# Nanobody variants against ribosome-binding factor A

The target is ribosome-binding factor A from Ruthia magnifica subsp. Calyptogena magnifica.

Target sequence: MLEQTSYRVERISELIRRELTLLLKTTTKDPRLSGVMITDVLASRDLSSAKVFYTVTKEDRTVVEPILSKASGFFRSRLSKTLDLRHTPALGFIFDSASNTGARIEQLLSKL

Starting nanobody, numbered sequentially rather than by an antibody scheme: EVQLVESGGGVVQPGGSLRLSCAASGFTFSDDLMSWVRQAPGKGPEWVSSISDDGSGALYADSVKGRFTISRDNSKNTLYLQMNSLRPEDTALYYCARTSWKIDGDELTIPFGHSSQGTLVTVSS

Modelled complex:
């Protein structure tokens, strides 16, 4: 039961990451989002919420953050249809700087 | 089996340019975020750059921003690093890596394959 719940959370987090990445590419028309890159997704154990880690490659985070916040309902609605879930997690977008991304990669590689 | 094979390294003078390539096989290359990492003698790994799965977004370490350009060709399963205005401190063994993230319980886990060899870049006069 716990093993199945953990695996399900991991699977759903991966599905959300891939679907949001696709939605950013194909359905948003706002050019200010063209440089947004989703670096990770962490769904809660009860699947009520998901932290969506992102970074920016073009625009300032202060430009991007409100746009993503405003679009969260649209993204959630599209995920609901694609994932066919009883409950779709509420999305919280969390900025993840390039230096934080790099530090995380370095840390994981050092464990080899 | 996942394989990543780097090439394009060599000896170059300061101010010179090199283009590194990373040929990927054994996985769906177009699904993964890819990275370049380098390791200078006696130092730990240093992240250089990452690129999104379709190539539309890229991140750079401050030390290389404006001089290096990461790119990918998903039809050829190949990752690239164009290095311009090279400096002696860029001397290192360069690796490519899969850096897609995966959540396992309370900790972050990166599934990655990396080449055992890398490609050596030496910048000296």
């Amino acid at each position: 039961m716990l093993e199945q719940t953990s695996y399900r959370v991991e699977r759903i987090s991966e599905l959300i990451r891939r679907e949001l990445t696709l939605l950013l590419k194909t359905t948003t028309k706002d050019p200010r989002l063209s440089g947004v890159m989703i670096t990770d997704v962490l769904a809660s154990r009860d699947l009520s919420s998901a932290k969506v880690f992102y970074t920016v490659t073009k625009e300032d985070r202060t430009v991007v953050e409100p746009i993503l916040s405003k679009a969260s309902g649209f993204f959630r609605s599209r995920l609901s249809k694609t994932l066919d879930l009883r409950h779709t997690p509420a999305l919280g977008f969390i900025f993840d700087s390039a230096s934080n991304t790099g530090a995380r990669i370095e840390q994981l590689l050092s464990k080899l | 089996e996942v394989q990543l094979v780097e090439s394009g390294g060599g000896v170059v003078q300061p101010g010179g340019s090199l283009r590194l390539s990373c040929a990927a096989s054994g996985f769906t290359f177009s699904d993964d975020l890819m990275s370049w990492v380098r390791q200078a003698p006696g130092k730990g790994p240093e992240w250089v750059s990452s690129i999104s799965d379709d190539g539309s977004g890229a991140l750079y370490a401050d030390s290389v921003k404006g001089r290096f350009t990461i790119s990918r060709d998903n039809s050829k399963n190949t990752l690239y690093l164009q290095m311009n205005s090279l400096r002696p401190e860029d001397t290192a063994l360069y690796y490519c890596a899969r850096t897609s993230w995966k959540i396992d319980g309370d900790e972050l886990t990166i599934p990655f394959g990396h080449s055992s060899q890398g490609t050596l870049v030496t910048v000296s006069s």

All structures and binding outcomes here are computed, not measured.

## Trial 1: Ile51Val, Asp54Tyr, Leu59Gln

In the starting design, our first reference, Ile51 grazes target Met37, Asp54 rests against target Lys25, and Leu59 sits among target Met37, Thr55, Ala98 and Thr101. In this model, the three mutations appear to leave the binder worse at binding. The variant cannot be placed reliably, so contacts cannot tell us which is responsible.

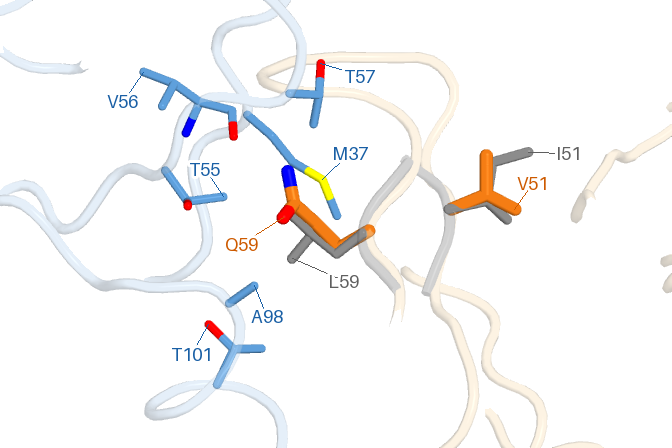
Leu59Gln and Ile51Val overlaid on the reference pose near target Met37, Thr55 and Ala98, with old side chains gray, new ones orange and target residues blue. Each close-up shows one of several predicted models, with close polar atoms joined by dashes; the text goes by what most predictions agree on, which may be fewer bonds.

## Trial 2: Trp101Arg

Trp101 only brushes target Asp40 and Arg104. With Trp101Arg, the binder likely ranks above the reference, and it becomes the new reference. Arg101 forms a salt bridge with target Asp40, suggesting that a flexible cation suits this spot better than a bulky ring. Binder Asp31 also gains a backbone hydrogen bond to target Arg17, while binder Asp32 comes near the like-charged target Glu14.

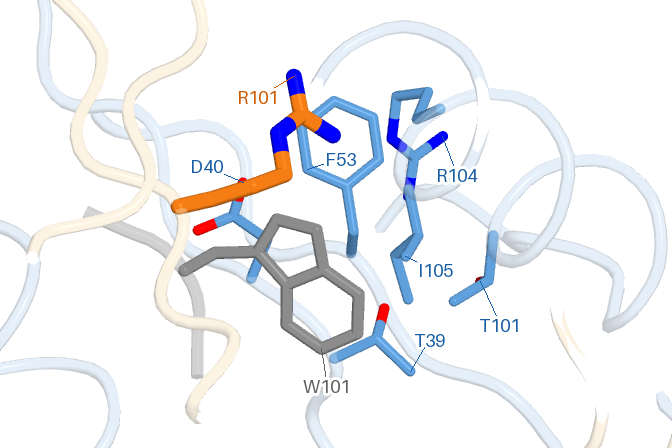
Trp101Arg beside target Asp40 and Arg104.

## Trial 3: Asp53Gly

Asp53 makes a salt bridge with target Lys25. Taken on its own, Asp53Gly is predicted to disfavor binding. Glycine holds no lasting contact, and binder Asp31 loses its hydrogen bond to target Arg17. The missing charge pair probably contributes to the drop.

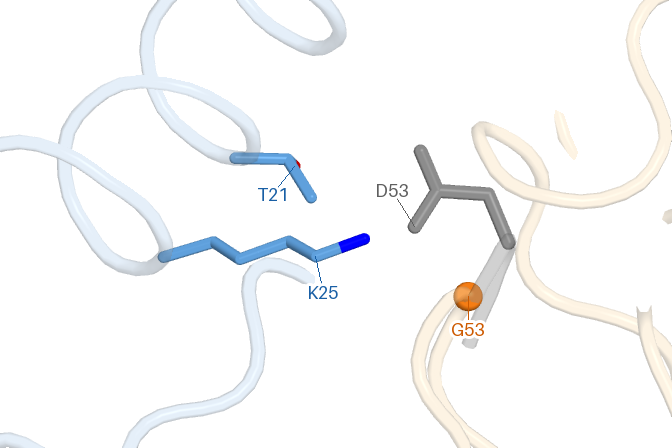
Asp53Gly near target Thr21 and Lys25.

## Trial 4: Leu33Tyr, Arg101Tyr, Thr109Lys

Leu33 lies against target Met37, Arg101 pairs with target Asp40, and Thr109 has no regular partner. Against the reference, this variant is computed to be far worse. No trustworthy pose emerges. Tyrosine cannot reproduce the arginine's salt bridge, but any of the three mutations could contribute.

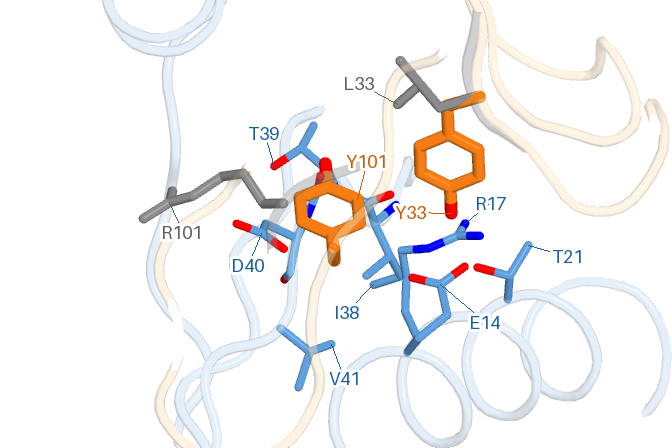
Arg101Tyr and Leu33Tyr overlaid on the reference pose near target Glu14, Arg17 and Asp40.

## Trial 5: Leu59Asn

Leu59 covers target Met37, Thr55, Ala98 and Thr101. In this model, Leu59Asn appears to weaken binding. Asn59 keeps only target Thr55 and Ala98, although binder Trp47 picks up target Thr101. A polar amide probably covers this largely nonpolar patch less well than leucine does.

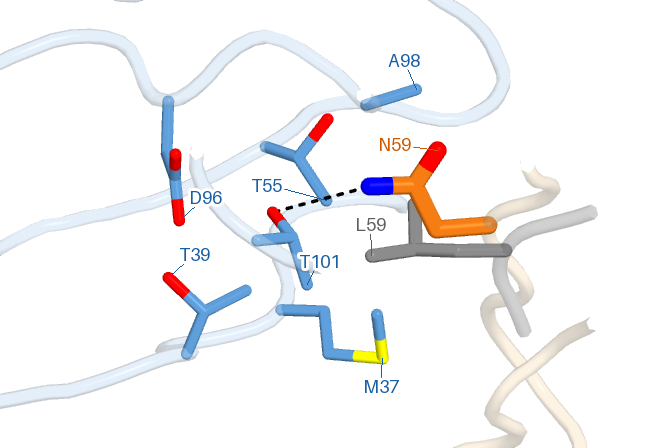
Leu59Asn among target Met37, Thr55, Ala98 and Thr101.

## Trial 6: Ile110Phe

Ile110 touches target Leu108 in the starting design but has no stable contact in the current reference. With Ile110Phe, the binder likely ranks alongside the reference, which stays. The ring finds no steady partner either, and a salt bridge between binder Asp54 and target Lys25 disappears without evident cost.

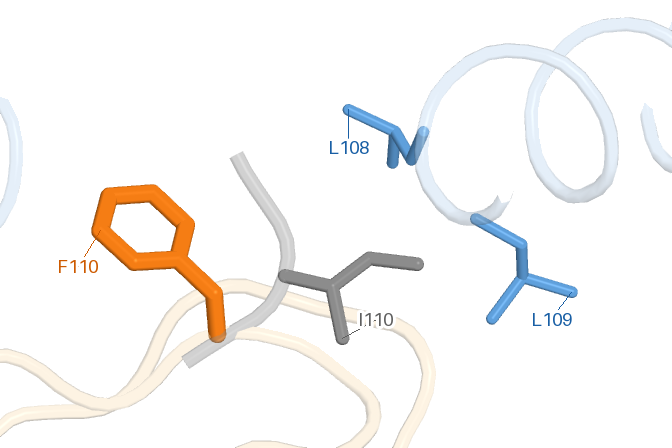
Ile110Phe near target Leu108 and Leu109.

## Trial 7: Ile51Met

Ile51 just reaches target Met37. By itself, Ile51Met appears neutral for predicted binding and is not kept. Methionine makes the same glancing contact, so the position seems peripheral. Elsewhere, binder Ile103 gains packing against target Leu15.

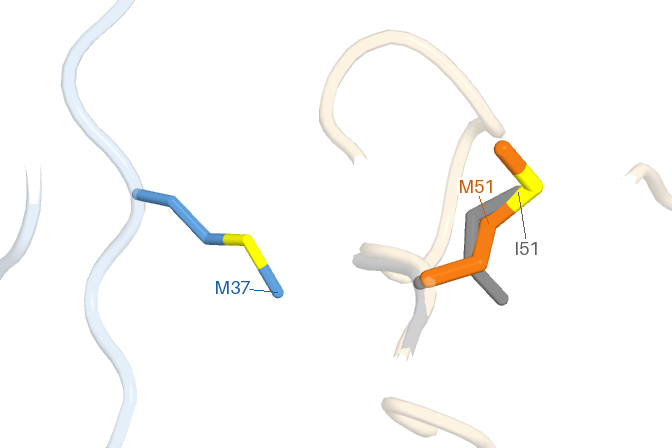
Ile51Met beside target Met37.

## Trial 8: Leu108Gly

The binder's Leu108 has no persistent contact with the target. The computed comparison favors Leu108Gly over the reference, and the mutation is carried forward. Gly108 finds no steady partner, but binder Asp31 and Arg101 gain backbone hydrogen bonds to target Arg18 and Glu14, respectively. Binder Asp53 switches its salt bridge from target Lys25 to Arg17. Glycine's backbone freedom may let the loop settle more closely.

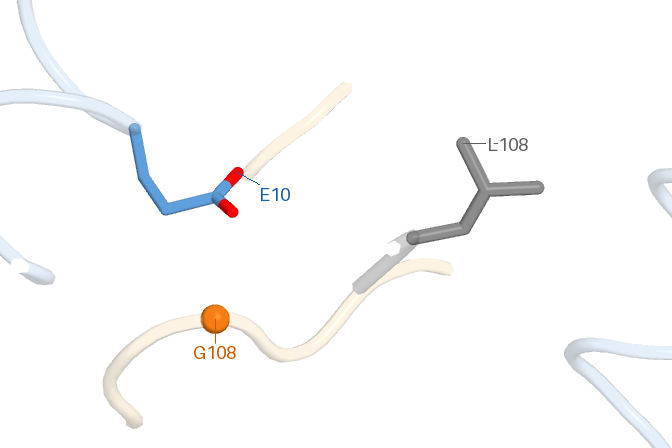
Leu108Gly near target Glu10, with the old binder overlaid on the new pose.

## Trial 9: Asp32Tyr, Gly105Ser, Glu107Gly

Asp32 pairs with target Arg18 but also lies near the acidic target Glu14; Gly105 and Glu107 have no steady partners. In this model, the combination appears to bind worse than the reference. Tyr32 skims target Arg17, Gly107 skims target Ser6, and Ser105 stays free. Binder Ile110 and Phe112 gain packing on target Leu108 and Leu112, while binder Asp31 loses its hydrogen bond to target Arg18. These mixed changes single out no one mutation.

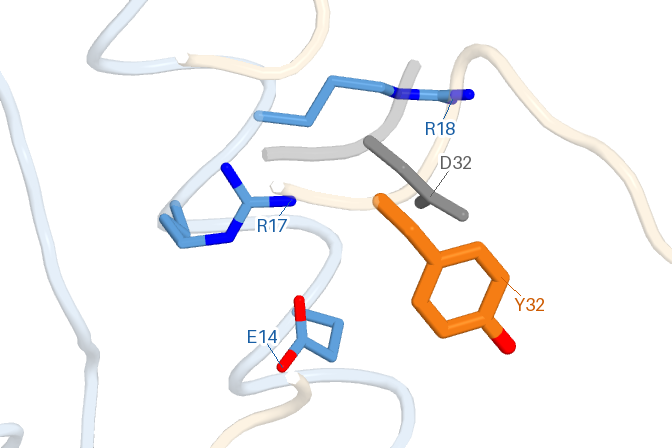
Asp32Tyr near target Glu14, Arg17 and Arg18.

## Trial 10: Ser50Ile

Ser50 lightly touches target Ile105. With Ser50Ile, the binder likely ranks level with the reference, so serine stays. Ile50 packs against target Met37 and Thr101, but binder Leu33 moves from target Met37 to Arg17, and binder Asp31 loses its hydrogen bond to target Arg18. Gains and losses may cancel.

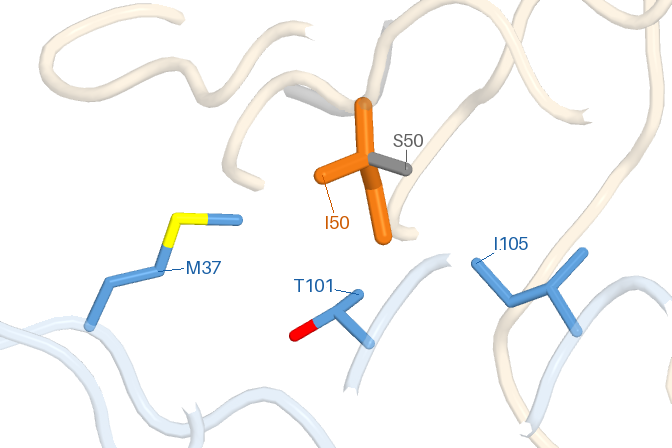
Ser50Ile among target Met37, Thr101 and Ile105.

## Trial 11: Asp32Tyr

Asp32 again starts paired with target Arg18 and close to target Glu14. Taken alone, Asp32Tyr is predicted to be binding-neutral and is not kept here. Tyr32 makes no lasting contact, so losing an attraction may offset relieving a repulsion. Binder Ser100 gains a hydrogen bond to target Glu14 as binder Asp31 loses one to target Arg18.

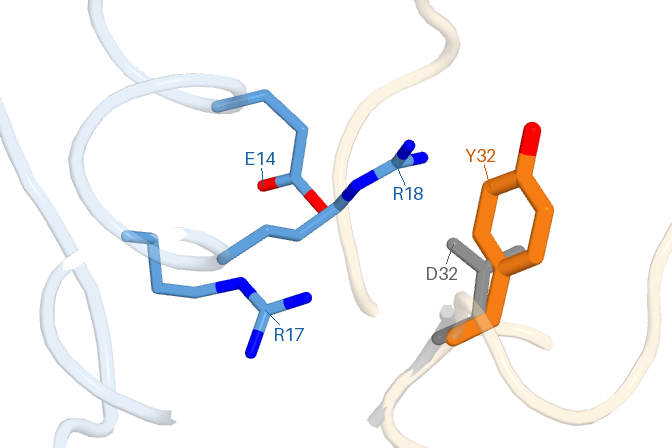
Asp32Tyr beside target Glu14, Arg17 and Arg18.

## Trial 12: Gly105Ser

Gly105 has no regular target partner. Gly105Ser computes as equivalent to the reference, which stands. The contacts are unchanged. With Asp32Tyr also neutral alone, the loss in trial 9 probably comes from Glu107Gly or from the combination.

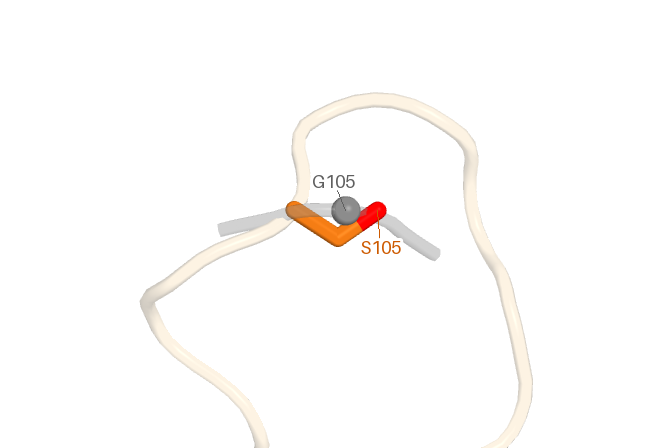
Gly105Ser, with no target residue near enough to draw.

## Trial 13: Asp32Tyr, Gly105Asp, Ile110Tyr

Asp32 still sits by target Glu14 and Arg18, while Gly105 and Ile110 lack steady contacts. In this model, the three mutations appear to improve binding, and all enter the reference. Tyr110 packs against target Leu108, Asp105 grazes target Tyr7, and Tyr32 grazes target Arg17 and Arg18. Binder Leu33 shifts from target Met37 to Arg17. The new packing at Tyr110 is a plausible contributor, but neither Ile110Tyr nor Gly105Asp is tested alone.

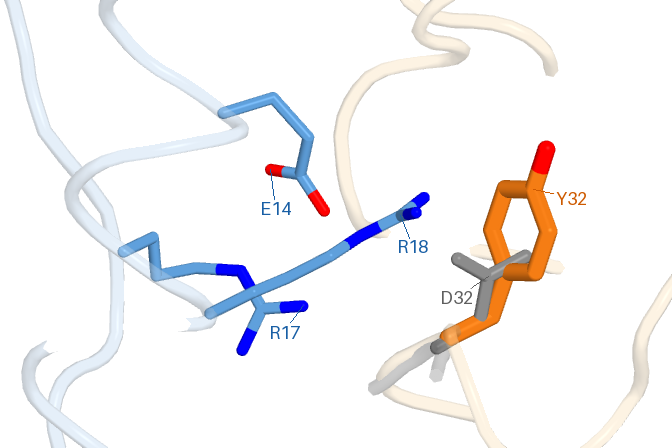
Asp32Tyr with target Glu14, Arg17 and Arg18.

## Trial 14: Arg101Thr, Gly108Leu, Phe112Val

Arg101 now forms salt bridges with target Glu10 and Asp40, packs against target Glu14 with a backbone hydrogen bond, and hydrogen-bonds to the backbone of target Val41. Gly108 brushes target Glu10, and Phe112 brushes target Leu109. With these mutations, the binder likely ranks far below the reference. The pose shifts, Thr101 keeps only packing and a hydrogen bond with target Asp40, and the other two new residues hold no contact. Losing the arginine network probably matters, though the variant also undoes the favorable Leu108Gly.

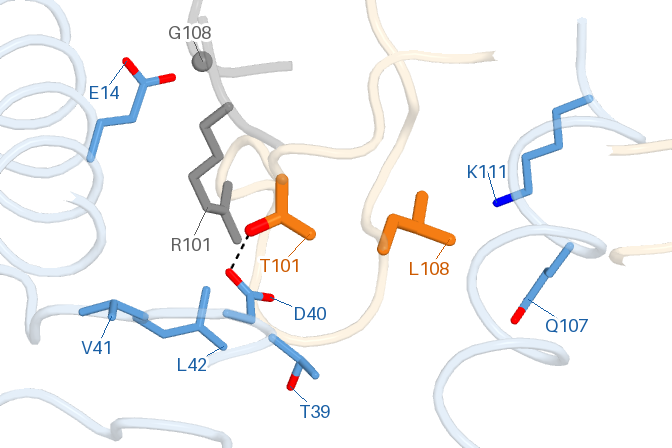
Arg101Thr and Gly108Leu, with target Glu14, Asp40 and Val41.

## Trial 15: Ile103Trp

Ile103 nestles against target Arg11, Glu14, Leu15 and Arg18 and makes a backbone hydrogen bond to target Tyr7. On its own, Ile103Trp is predicted to disfavor binding strongly. Trp103 retains only target Arg11 and Glu14, and binder Asp31 and Leu33 lose contacts too, with Leu33 returning to target Met37. The indole is probably too large to lie along this helix as isoleucine does.

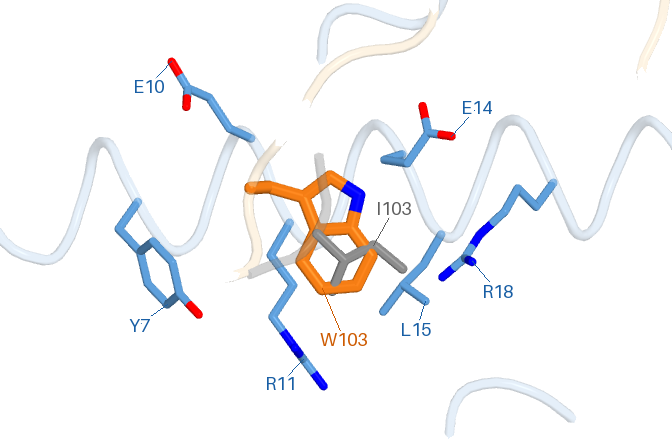
Ile103Trp against target Tyr7, Arg11, Glu14, Leu15 and Arg18.

## Trial 16: Arg101Leu

Arg101 links target Glu10 and Glu14 on the helix to target Asp40 and Val41 on the strand. Set against the reference, Arg101Leu is computed to be far worse. Leucine makes no stable contact, and binder Asp31 and Ile103 each lose an interaction with target Arg18. This mutation isolates position 101 and suggests that the acidic site needs a long, positively charged hydrogen-bond donor.

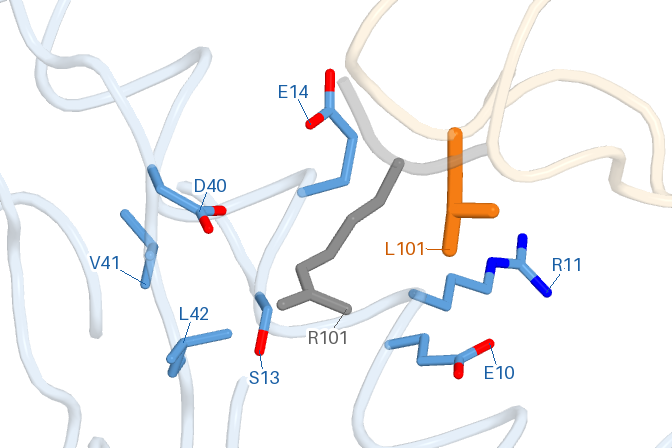
Arg101Leu among target Glu10, Glu14, Asp40 and Val41.

## Trial 17: Asp31Arg, Ile51Phe, Arg101His

Asp31 has a salt bridge with target Arg18 and backbone hydrogen bonds to target Arg17 and Arg18. Ile51 grazes target Met37, and Arg101 occupies the acidic site. In this model, the three mutations appear to leave binding far weaker. Arg31 puts a positive charge against target Arg18, Phe51 still only grazes, and His101 touches target Glu10 and Glu14 without salt bridges. Both charge changes plausibly hurt, but their shares cannot be separated.

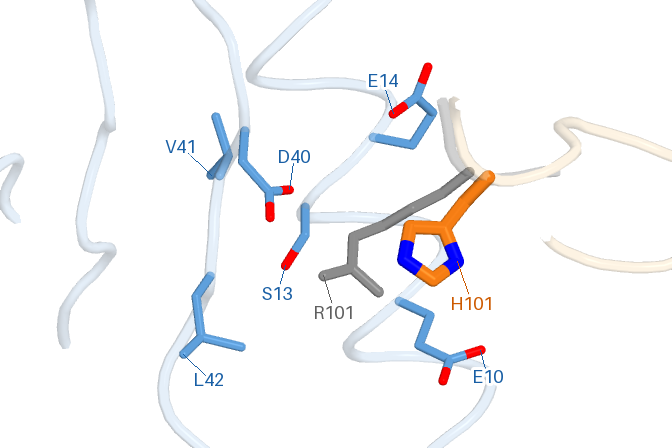
Arg101His near target Glu10, Glu14 and Asp40.

## The final design: Asp32Tyr, Trp101Arg, Gly105Asp, Leu108Gly, Ile110Tyr

The best design is that of trial 13. It is predicted to bind far better than the start, with moderate confidence in the modelled interface.

Final sequence: EVQLVESGGGVVQPGGSLRLSCAASGFTFSDYLMSWVRQAPGKGPEWVSSISDDGSGALYADSVKGRFTISRDNSKNTLYLQMNSLRPEDTALYYCARTSRKIDDDEGTYPFGHSSQGTLVTVSS

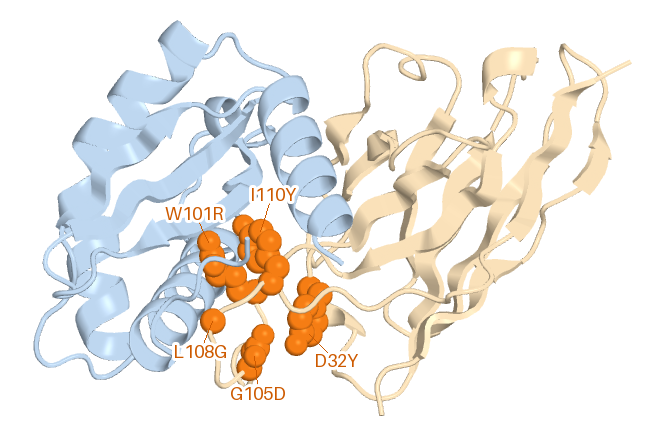
The final complex, with the target pale blue, the binder pale orange and side chains that differ from the start as orange spheres.

## What this target wants from a binder

The predictions most clearly favor arginine at binder position 101, between target Glu10 and Asp40, and a moderately sized aliphatic residue, isoleucine, at 103 along the neighboring helix. They favor leucine at 59 over the patch around target Met37, and aspartate at 53. Binder Asp31 and Asp54 extend that charge pairing across target Arg17, Arg18 and Lys25, though neither is mutated alone.

Binder Val37, Pro45, Trp47, Thr99 and Tyr110 supply largely nonpolar packing along the target helix from Ala98 to Leu109, with their individual contributions untested. Glycine is favored over leucine at binder position 108, probably for flexibility, while the single mutations tried at 32, 50, 51, 105 and 110 make little difference.

The predictions argue against replacing the binder's Arg101, putting a bulky ring at 103, introducing a polar amide at 59 or removing the acid at 53.